# Designing an antibody Fv against a bacterial DUF3846 domain-containing protein

Our target was a bacterial DUF3846 domain-containing protein.

Target sequence: MKVIYIEGNDSEPVVKDIKGDLAELQSLVGGYIQVIYYHDVAIVCNEDGKFLELKPNRLIIDRDRNLYDIICGPMLVTSQIEDGSLTEEQIEKWKYVFS

Starting Fv, numbered sequentially along each chain: VH: QVQLVQSGAEVKKPGASVKVSCKASGYTFTNDPMHWVRQAPGQGLEWMGNIKANNGDTNYAEKFKNRVTMTRDTSISTAYMELSRLRSDDTAVYYCARFRSSRGGTYWGQGTLVTVSS VL: DIVMTQSPLSLPVTPGEPASISCRSSQNNPYLQLLAVFEWYLQKPGQSPQLLIYKVSNRASGVPDRFSGSGSGTDFTLKISRVEAEDVGVYYCFQYLLYNVTFGQGTKVEIK

All the structures and outcomes here were computed by a model, and none was measured in the lab.

## Step 1: heavy-chain S101Y

We began in CDR-H3 with heavy-chain S101Y, and predicted affinity rose. The serine had touched target F51 and hydrogen-bonded through its backbone to D48. Tyrosine kept both interactions and also lay against target E47 and D48, so its broad ring probably filled spare room.

The surroundings adjusted too. Heavy-chain S102 reached target Y32, and light-chain Y96 and Y99 gained hydrogen bonds with F51 and E53. Meanwhile, heavy-chain K52 and R103 lost their salt bridges to E53 and E47, and light-chain K55 lost a hydrogen bond to E47. This design became the template, the best so far and the basis for the next substitution.

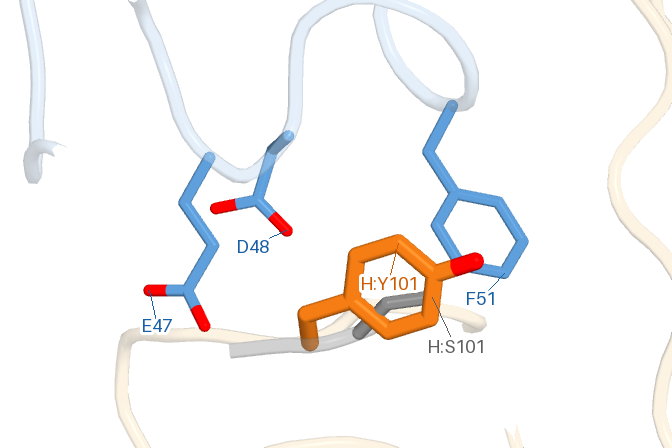
Heavy-chain S101Y, with the old side chain in gray, the new one in orange, and target E47, D48 and F51 in blue. These views use one predicted model apiece and draw its polar contacts as dashes; the text goes by what most predictions agree on, which may be fewer bonds.

## Step 2: heavy-chain S102R

Next door, heavy-chain S102R ranked far worse than the template. The serine had rested against target Y32 and bonded to D48 through both backbone and hydroxyl. With arginine, the model could not place the Fv reliably. A positive charge sounds attractive beside an aspartate, but this spot may only have room for a short hydrogen-bonding group.

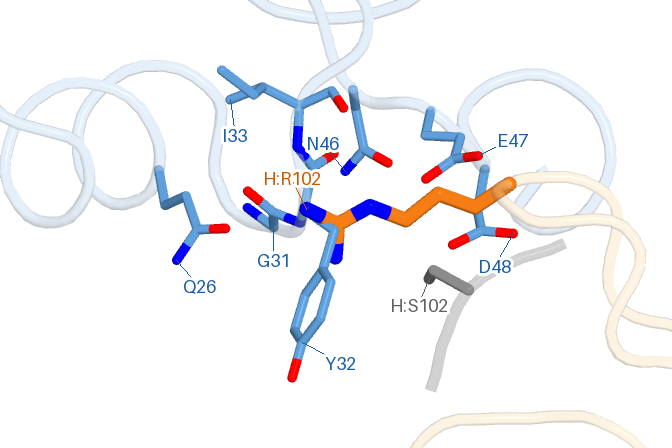
Heavy-chain S102R overlaid on the template's pose, near target Y32, E47 and D48.

## Step 3: light-chain Y99P

In CDR-L3, light-chain Y99P brought a large predicted loss. The tyrosine had leaned on target E53 and made a backbone hydrogen bond to it. Proline lacks an amide hydrogen and restricts the loop's shape, and either could matter. The variant's pose was too uncertain to tell us which.

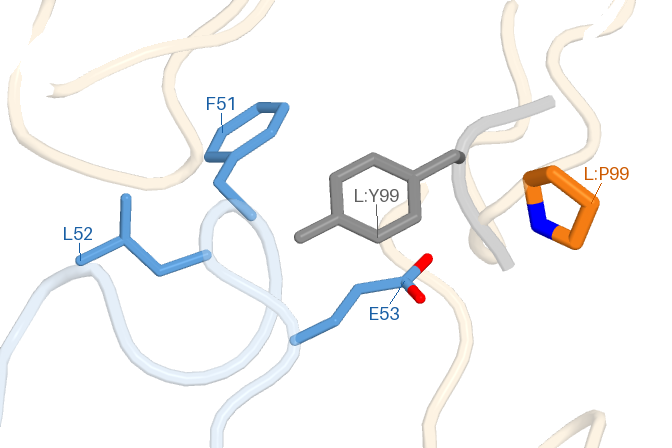
Light-chain Y99P superimposed on the template's pose, beside target F51, L52 and E53.

## Step 4: heavy-chain Y101R

Back in CDR-H3, heavy-chain Y101R underperformed the template in silico. Arginine preserved the backbone bond to target D48 and the contact with F51, but gave up the ring's packing against E47 and D48. It formed no salt bridge with either. Covering these acidic residues apparently mattered more here than offering an opposite charge.

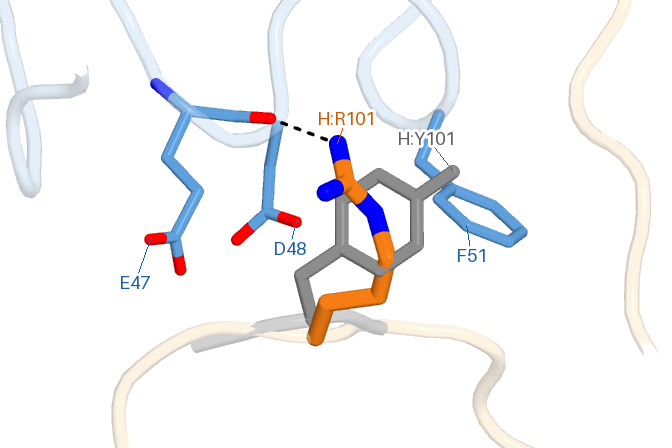
Heavy-chain Y101R with target E47, D48 and F51.

## Step 5: light-chain Y96H

With light-chain Y96H, in CDR-L3, the modelled interaction became much weaker. Tyrosine had sat against target F51 and E53 and hydrogen-bonded to the F51 backbone. Histidine still touched both, bonding to E53 instead, but the pose shifted. Over on the heavy chain, Y101 lost its packing with E47 and D48, and S102 lost its backbone bond to D48. A smaller, more polar ring may seat the whole Fv less well.

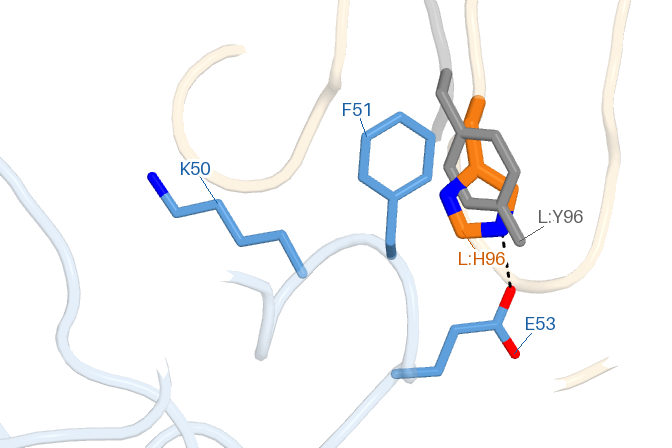
Light-chain Y96H with target K50, F51 and E53.

## Step 6: light-chain L35N

Predicted affinity fell sharply with light-chain L35N, in CDR-L1. The leucine had met I70, on a target strand, in a simple hydrophobic contact. Asparagine is similar in size but polar, and an isoleucine side chain offers it no hydrogen bond. That mismatch is a plausible cause, although the variant had no dependable pose to inspect.

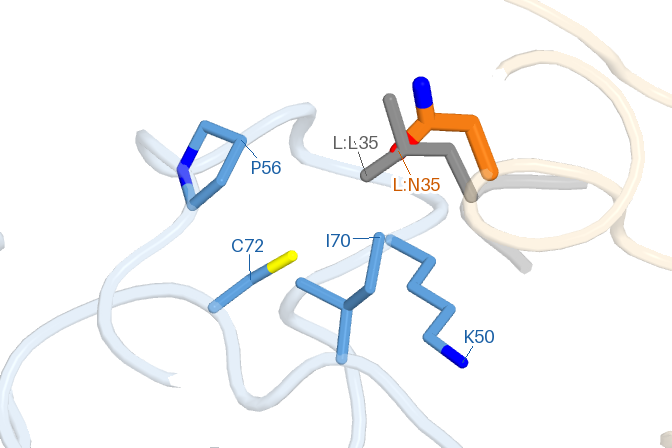
Light-chain L35N laid onto the template's pose, with target K50, P56, I70 and C72.

## Step 7: heavy-chain R100S

Heavy-chain R100S, in CDR-H3, ranked far below the template. The arginine had formed a salt bridge with target D48 and lain along D48 and L52. Serine managed only a hydrogen bond to D48. The pose moved, and light-chain Y96 lost its bond to the F51 backbone. This position seems to need charge, reach or both.

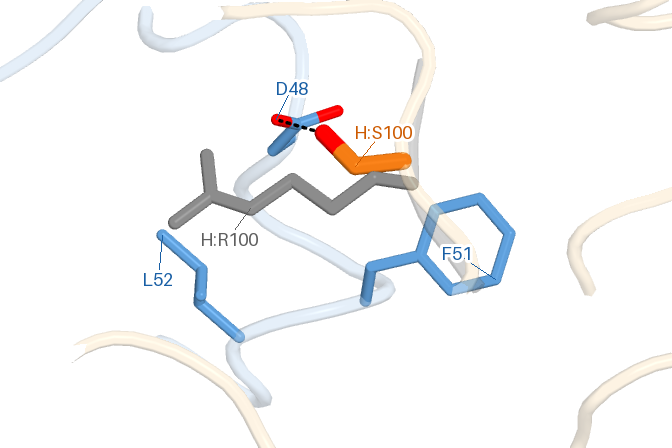
Heavy-chain R100S with target D48, F51 and L52.

## Step 8: light-chain L34I

Light-chain L34I, in CDR-L1, produced a large predicted loss. The leucine had nestled against target L67, D69 and I70, with its backbone bonded to K50. With isoleucine, the model found no convincing arrangement of the complex. These side chains are isomers, so we can suspect shape: branching closer to the backbone may disturb the fit or the loop.

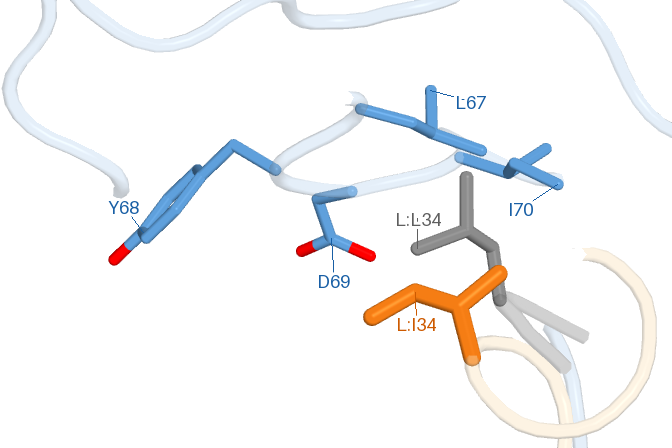
Light-chain L34I with target L67, Y68, D69 and I70.

## Step 9: heavy-chain R103A

Heavy-chain R103A, in CDR-H3, outperformed the template in silico. The arginine, without its salt bridge since step 1, had simply rested on target Y32. Alanine only grazed that ring, so added contact does not explain the gain. Perhaps it helped to remove a long, flexible side chain whose charge had no partner on the target. The template now carried heavy-chain S101Y + R103A.

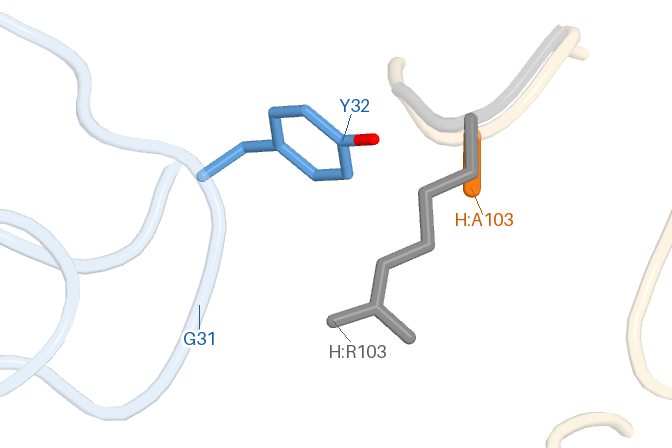
Heavy-chain R103A with target G31 and Y32.

## Step 10: heavy-chain Y101H

Against this new template, heavy-chain Y101H ranked much worse. Histidine, like arginine earlier, held the backbone bond to target D48 and the F51 contact but no longer covered E47 and D48. Neighbouring heavy-chain S102 also lost its backbone bond to D48. Being aromatic was apparently not enough, and the smaller ring may fail to span the site.

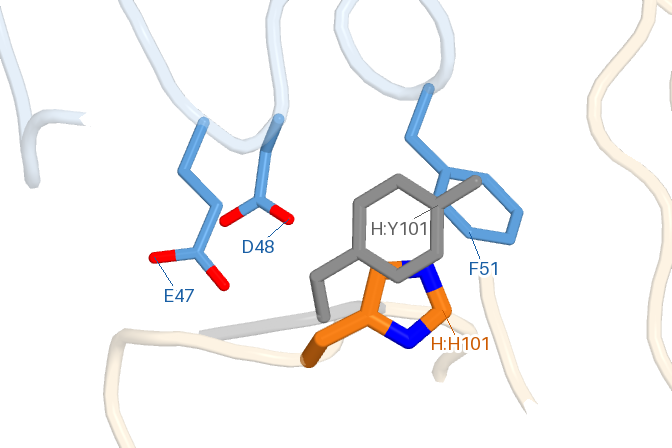
Heavy-chain Y101H with target E47, D48 and F51.

## Step 11: heavy-chain R100Y

The modelled interaction weakened greatly with heavy-chain R100Y. Tyrosine offered bulk where arginine had met target D48 and L52, but it cannot form the salt bridge, and no trustworthy pose emerged. With both a small and a large neutral replacement faring badly, the positive charge on a flexible arm looked like the important feature.

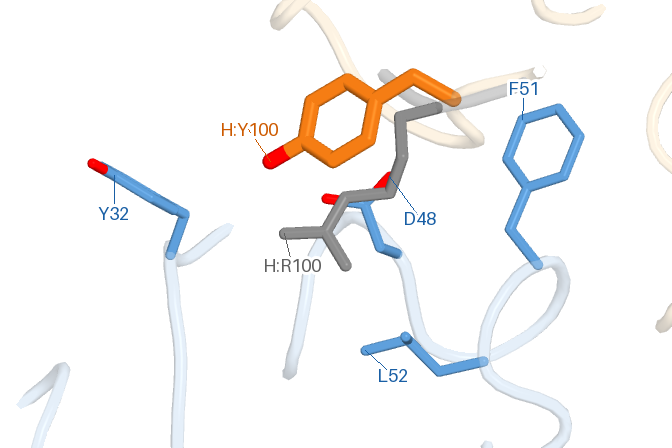
Heavy-chain R100Y overlaid on the template's pose, with target Y32, D48, F51 and L52.

## Step 12: light-chain Y96F

Light-chain Y96F gave a predicted gain. Removing the hydroxyl cost the hydrogen bond to the target F51 backbone, while the ring stayed against F51 and E53. That bond was evidently dispensable, perhaps because it did not repay the cost of taking a hydroxyl out of water. Together with the histidine result, this suggested a preference for a nonpolar six-membered ring. The substitution joined the template.

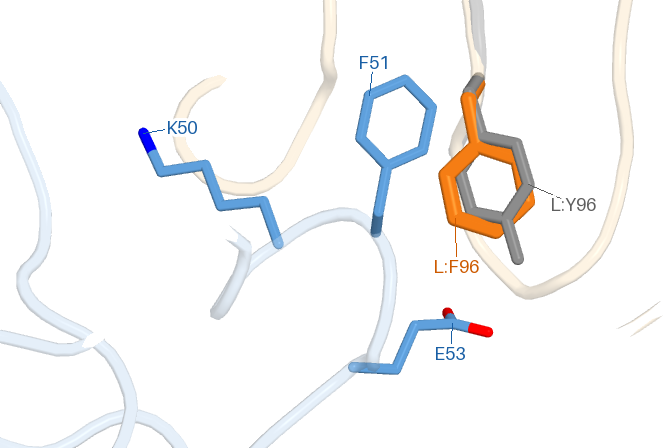
Light-chain Y96F with target K50, F51 and E53.

## Step 13: heavy-chain F99L

For heavy-chain F99L, in CDR-H3, predicted affinity dropped steeply. The phenylalanine had been one of the aromatic residues gathered around F51, on a target helix. Leucine kept the hydrophobic character, yet the model could not settle on a pose. The ring's size and flat face probably mattered, either for meeting F51 or for supporting the loop.

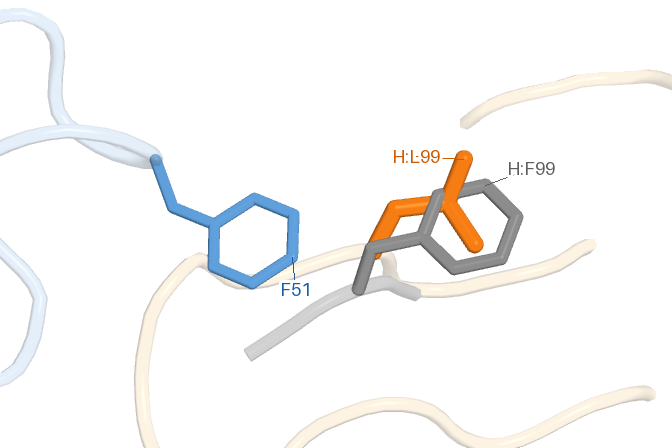
Heavy-chain F99L superimposed on the template's pose, beside target F51.

## Step 14: heavy-chain Y101S

Heavy-chain Y101S restored the original residue and ranked far worse than the template. Serine kept the backbone bond to target D48 and found a hydrogen bond to the E47 backbone, while light-chain E39 moved into closer contact with F51. These additions apparently could not replace the ring's packing across E47, D48 and F51. So tyrosine was still favored alongside the later substitutions.

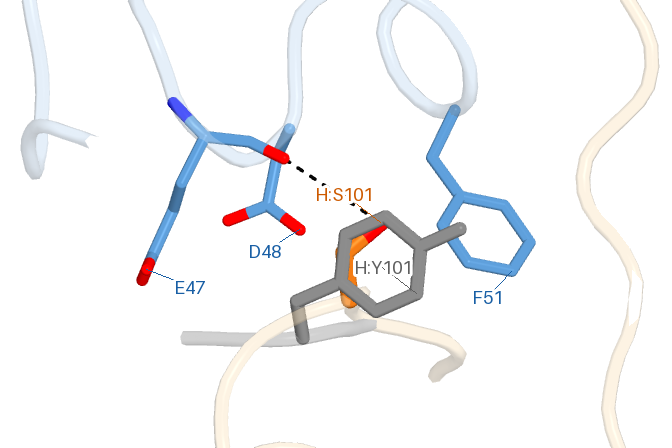
Heavy-chain Y101S with target E47, D48 and F51.

## Step 15: light-chain E39I

Light-chain E39I, in CDR-L1, underperformed badly in silico. Glutamate had only brushed target F51, and isoleucine made fuller contact, which sounds like an improvement. But heavy-chain Y101 lost its packing against D48, and light-chain L98 lost a backbone bond to E53. The new hydrophobic contact may have come at the expense of the fit around it.

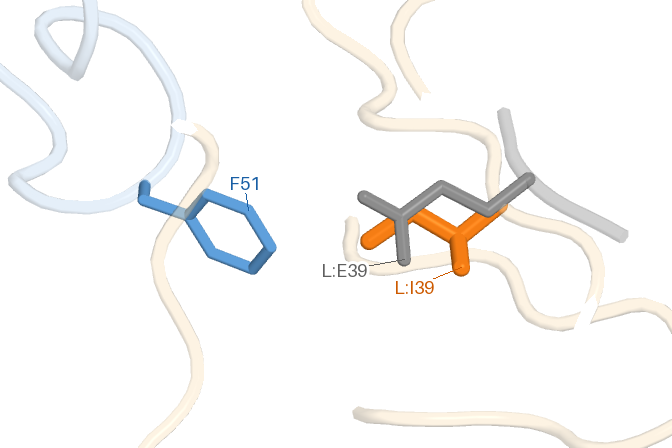
Light-chain E39I with target F51.

## Step 16: heavy-chain A103T

A large predicted loss followed heavy-chain A103T. In the current template, alanine sat against target Y32, whereas with threonine the placement of the Fv became doubtful. Size alone is a poor explanation, since the much longer arginine had been accommodated earlier. Branching right beside the backbone may instead have crowded Y32 or reshaped the loop.

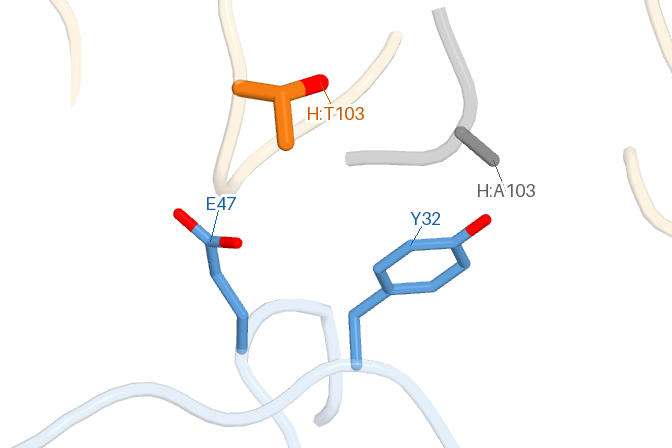
Heavy-chain A103T laid onto the template's pose, with target Y32 and E47.

## Step 17: heavy-chain F99Q

Heavy-chain F99Q left the modelled interaction far weaker. Glutamine put a flexible polar amide where a ring had met target F51, and again no reliable pose resulted. Since hydrophobic leucine had also fared badly, the likeliest reading was that this position needed the aromatic ring itself.

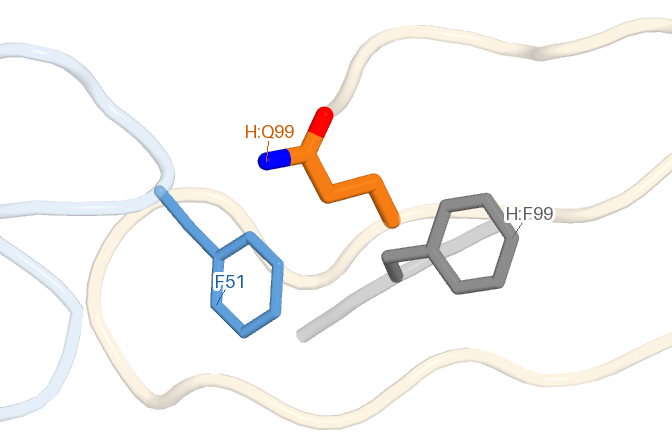
Heavy-chain F99Q overlaid on the template's pose, beside target F51.

## The resulting design

The best design was the template from step 12, carrying heavy-chain S101Y + R103A and light-chain Y96F. It ranked far better than the starting Fv, and the model was confident in its interface.

Final sequence: VH: QVQLVQSGAEVKKPGASVKVSCKASGYTFTNDPMHWVRQAPGQGLEWMGNIKANNGDTNYAEKFKNRVTMTRDTSISTAYMELSRLRSDDTAVYYCARFRYSAGGTYWGQGTLVTVSS VL: DIVMTQSPLSLPVTPGEPASISCRSSQNNPYLQLLAVFEWYLQKPGQSPQLLIYKVSNRASGVPDRFSGSGSGTDFTLKISRVEAEDVGVYYCFQFLLYNVTFGQGTKVEIK

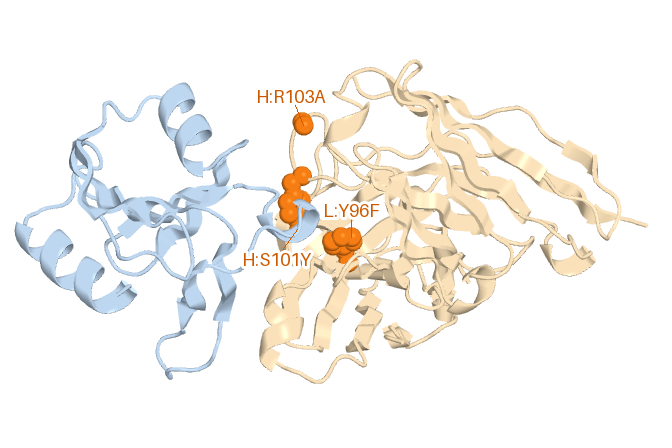
The whole final complex, with the target in pale blue, the binder in pale orange, and side chains that differ from the start as orange spheres.

## What this target wants from a binder

The predictions favored an aromatic cradle around target F51, built from heavy-chain F99 and Y101 and light-chain F94 and F96. Heavy-chain 101 did best with a ring broad enough to cover E47 and D48 too, and light-chain 96 with a ring lacking polar groups.

At target D48, they favored a salt bridge from heavy-chain R100 and hydrogen bonds from the small S102. Beside target Y32, alanine was the preferred residue at heavy-chain 103.

Around target I70, they favored leucines at light-chain 34 and 35, with L34 also bonding through its backbone to K50. Light-chain L98 and Y99 held E53 through backbone bonds. Light-chain Y31 met L59 and I70, V37 met K50 and F51, and K55 paired with Q34 and E47, although these positions, like F94 and L98, were never varied.

On the heavy chain, the predictions argued against shrinking the rings at 99 and 101, neutralizing 100, or adding arginine at 101 or 102 just because the target is acidic there. On the light chain, they discouraged polar replacements at 35 and 96 and proline at 99. Side chains branched next to the backbone also fared poorly at heavy-chain 103 and light-chain 34 and 39, even where one added a contact.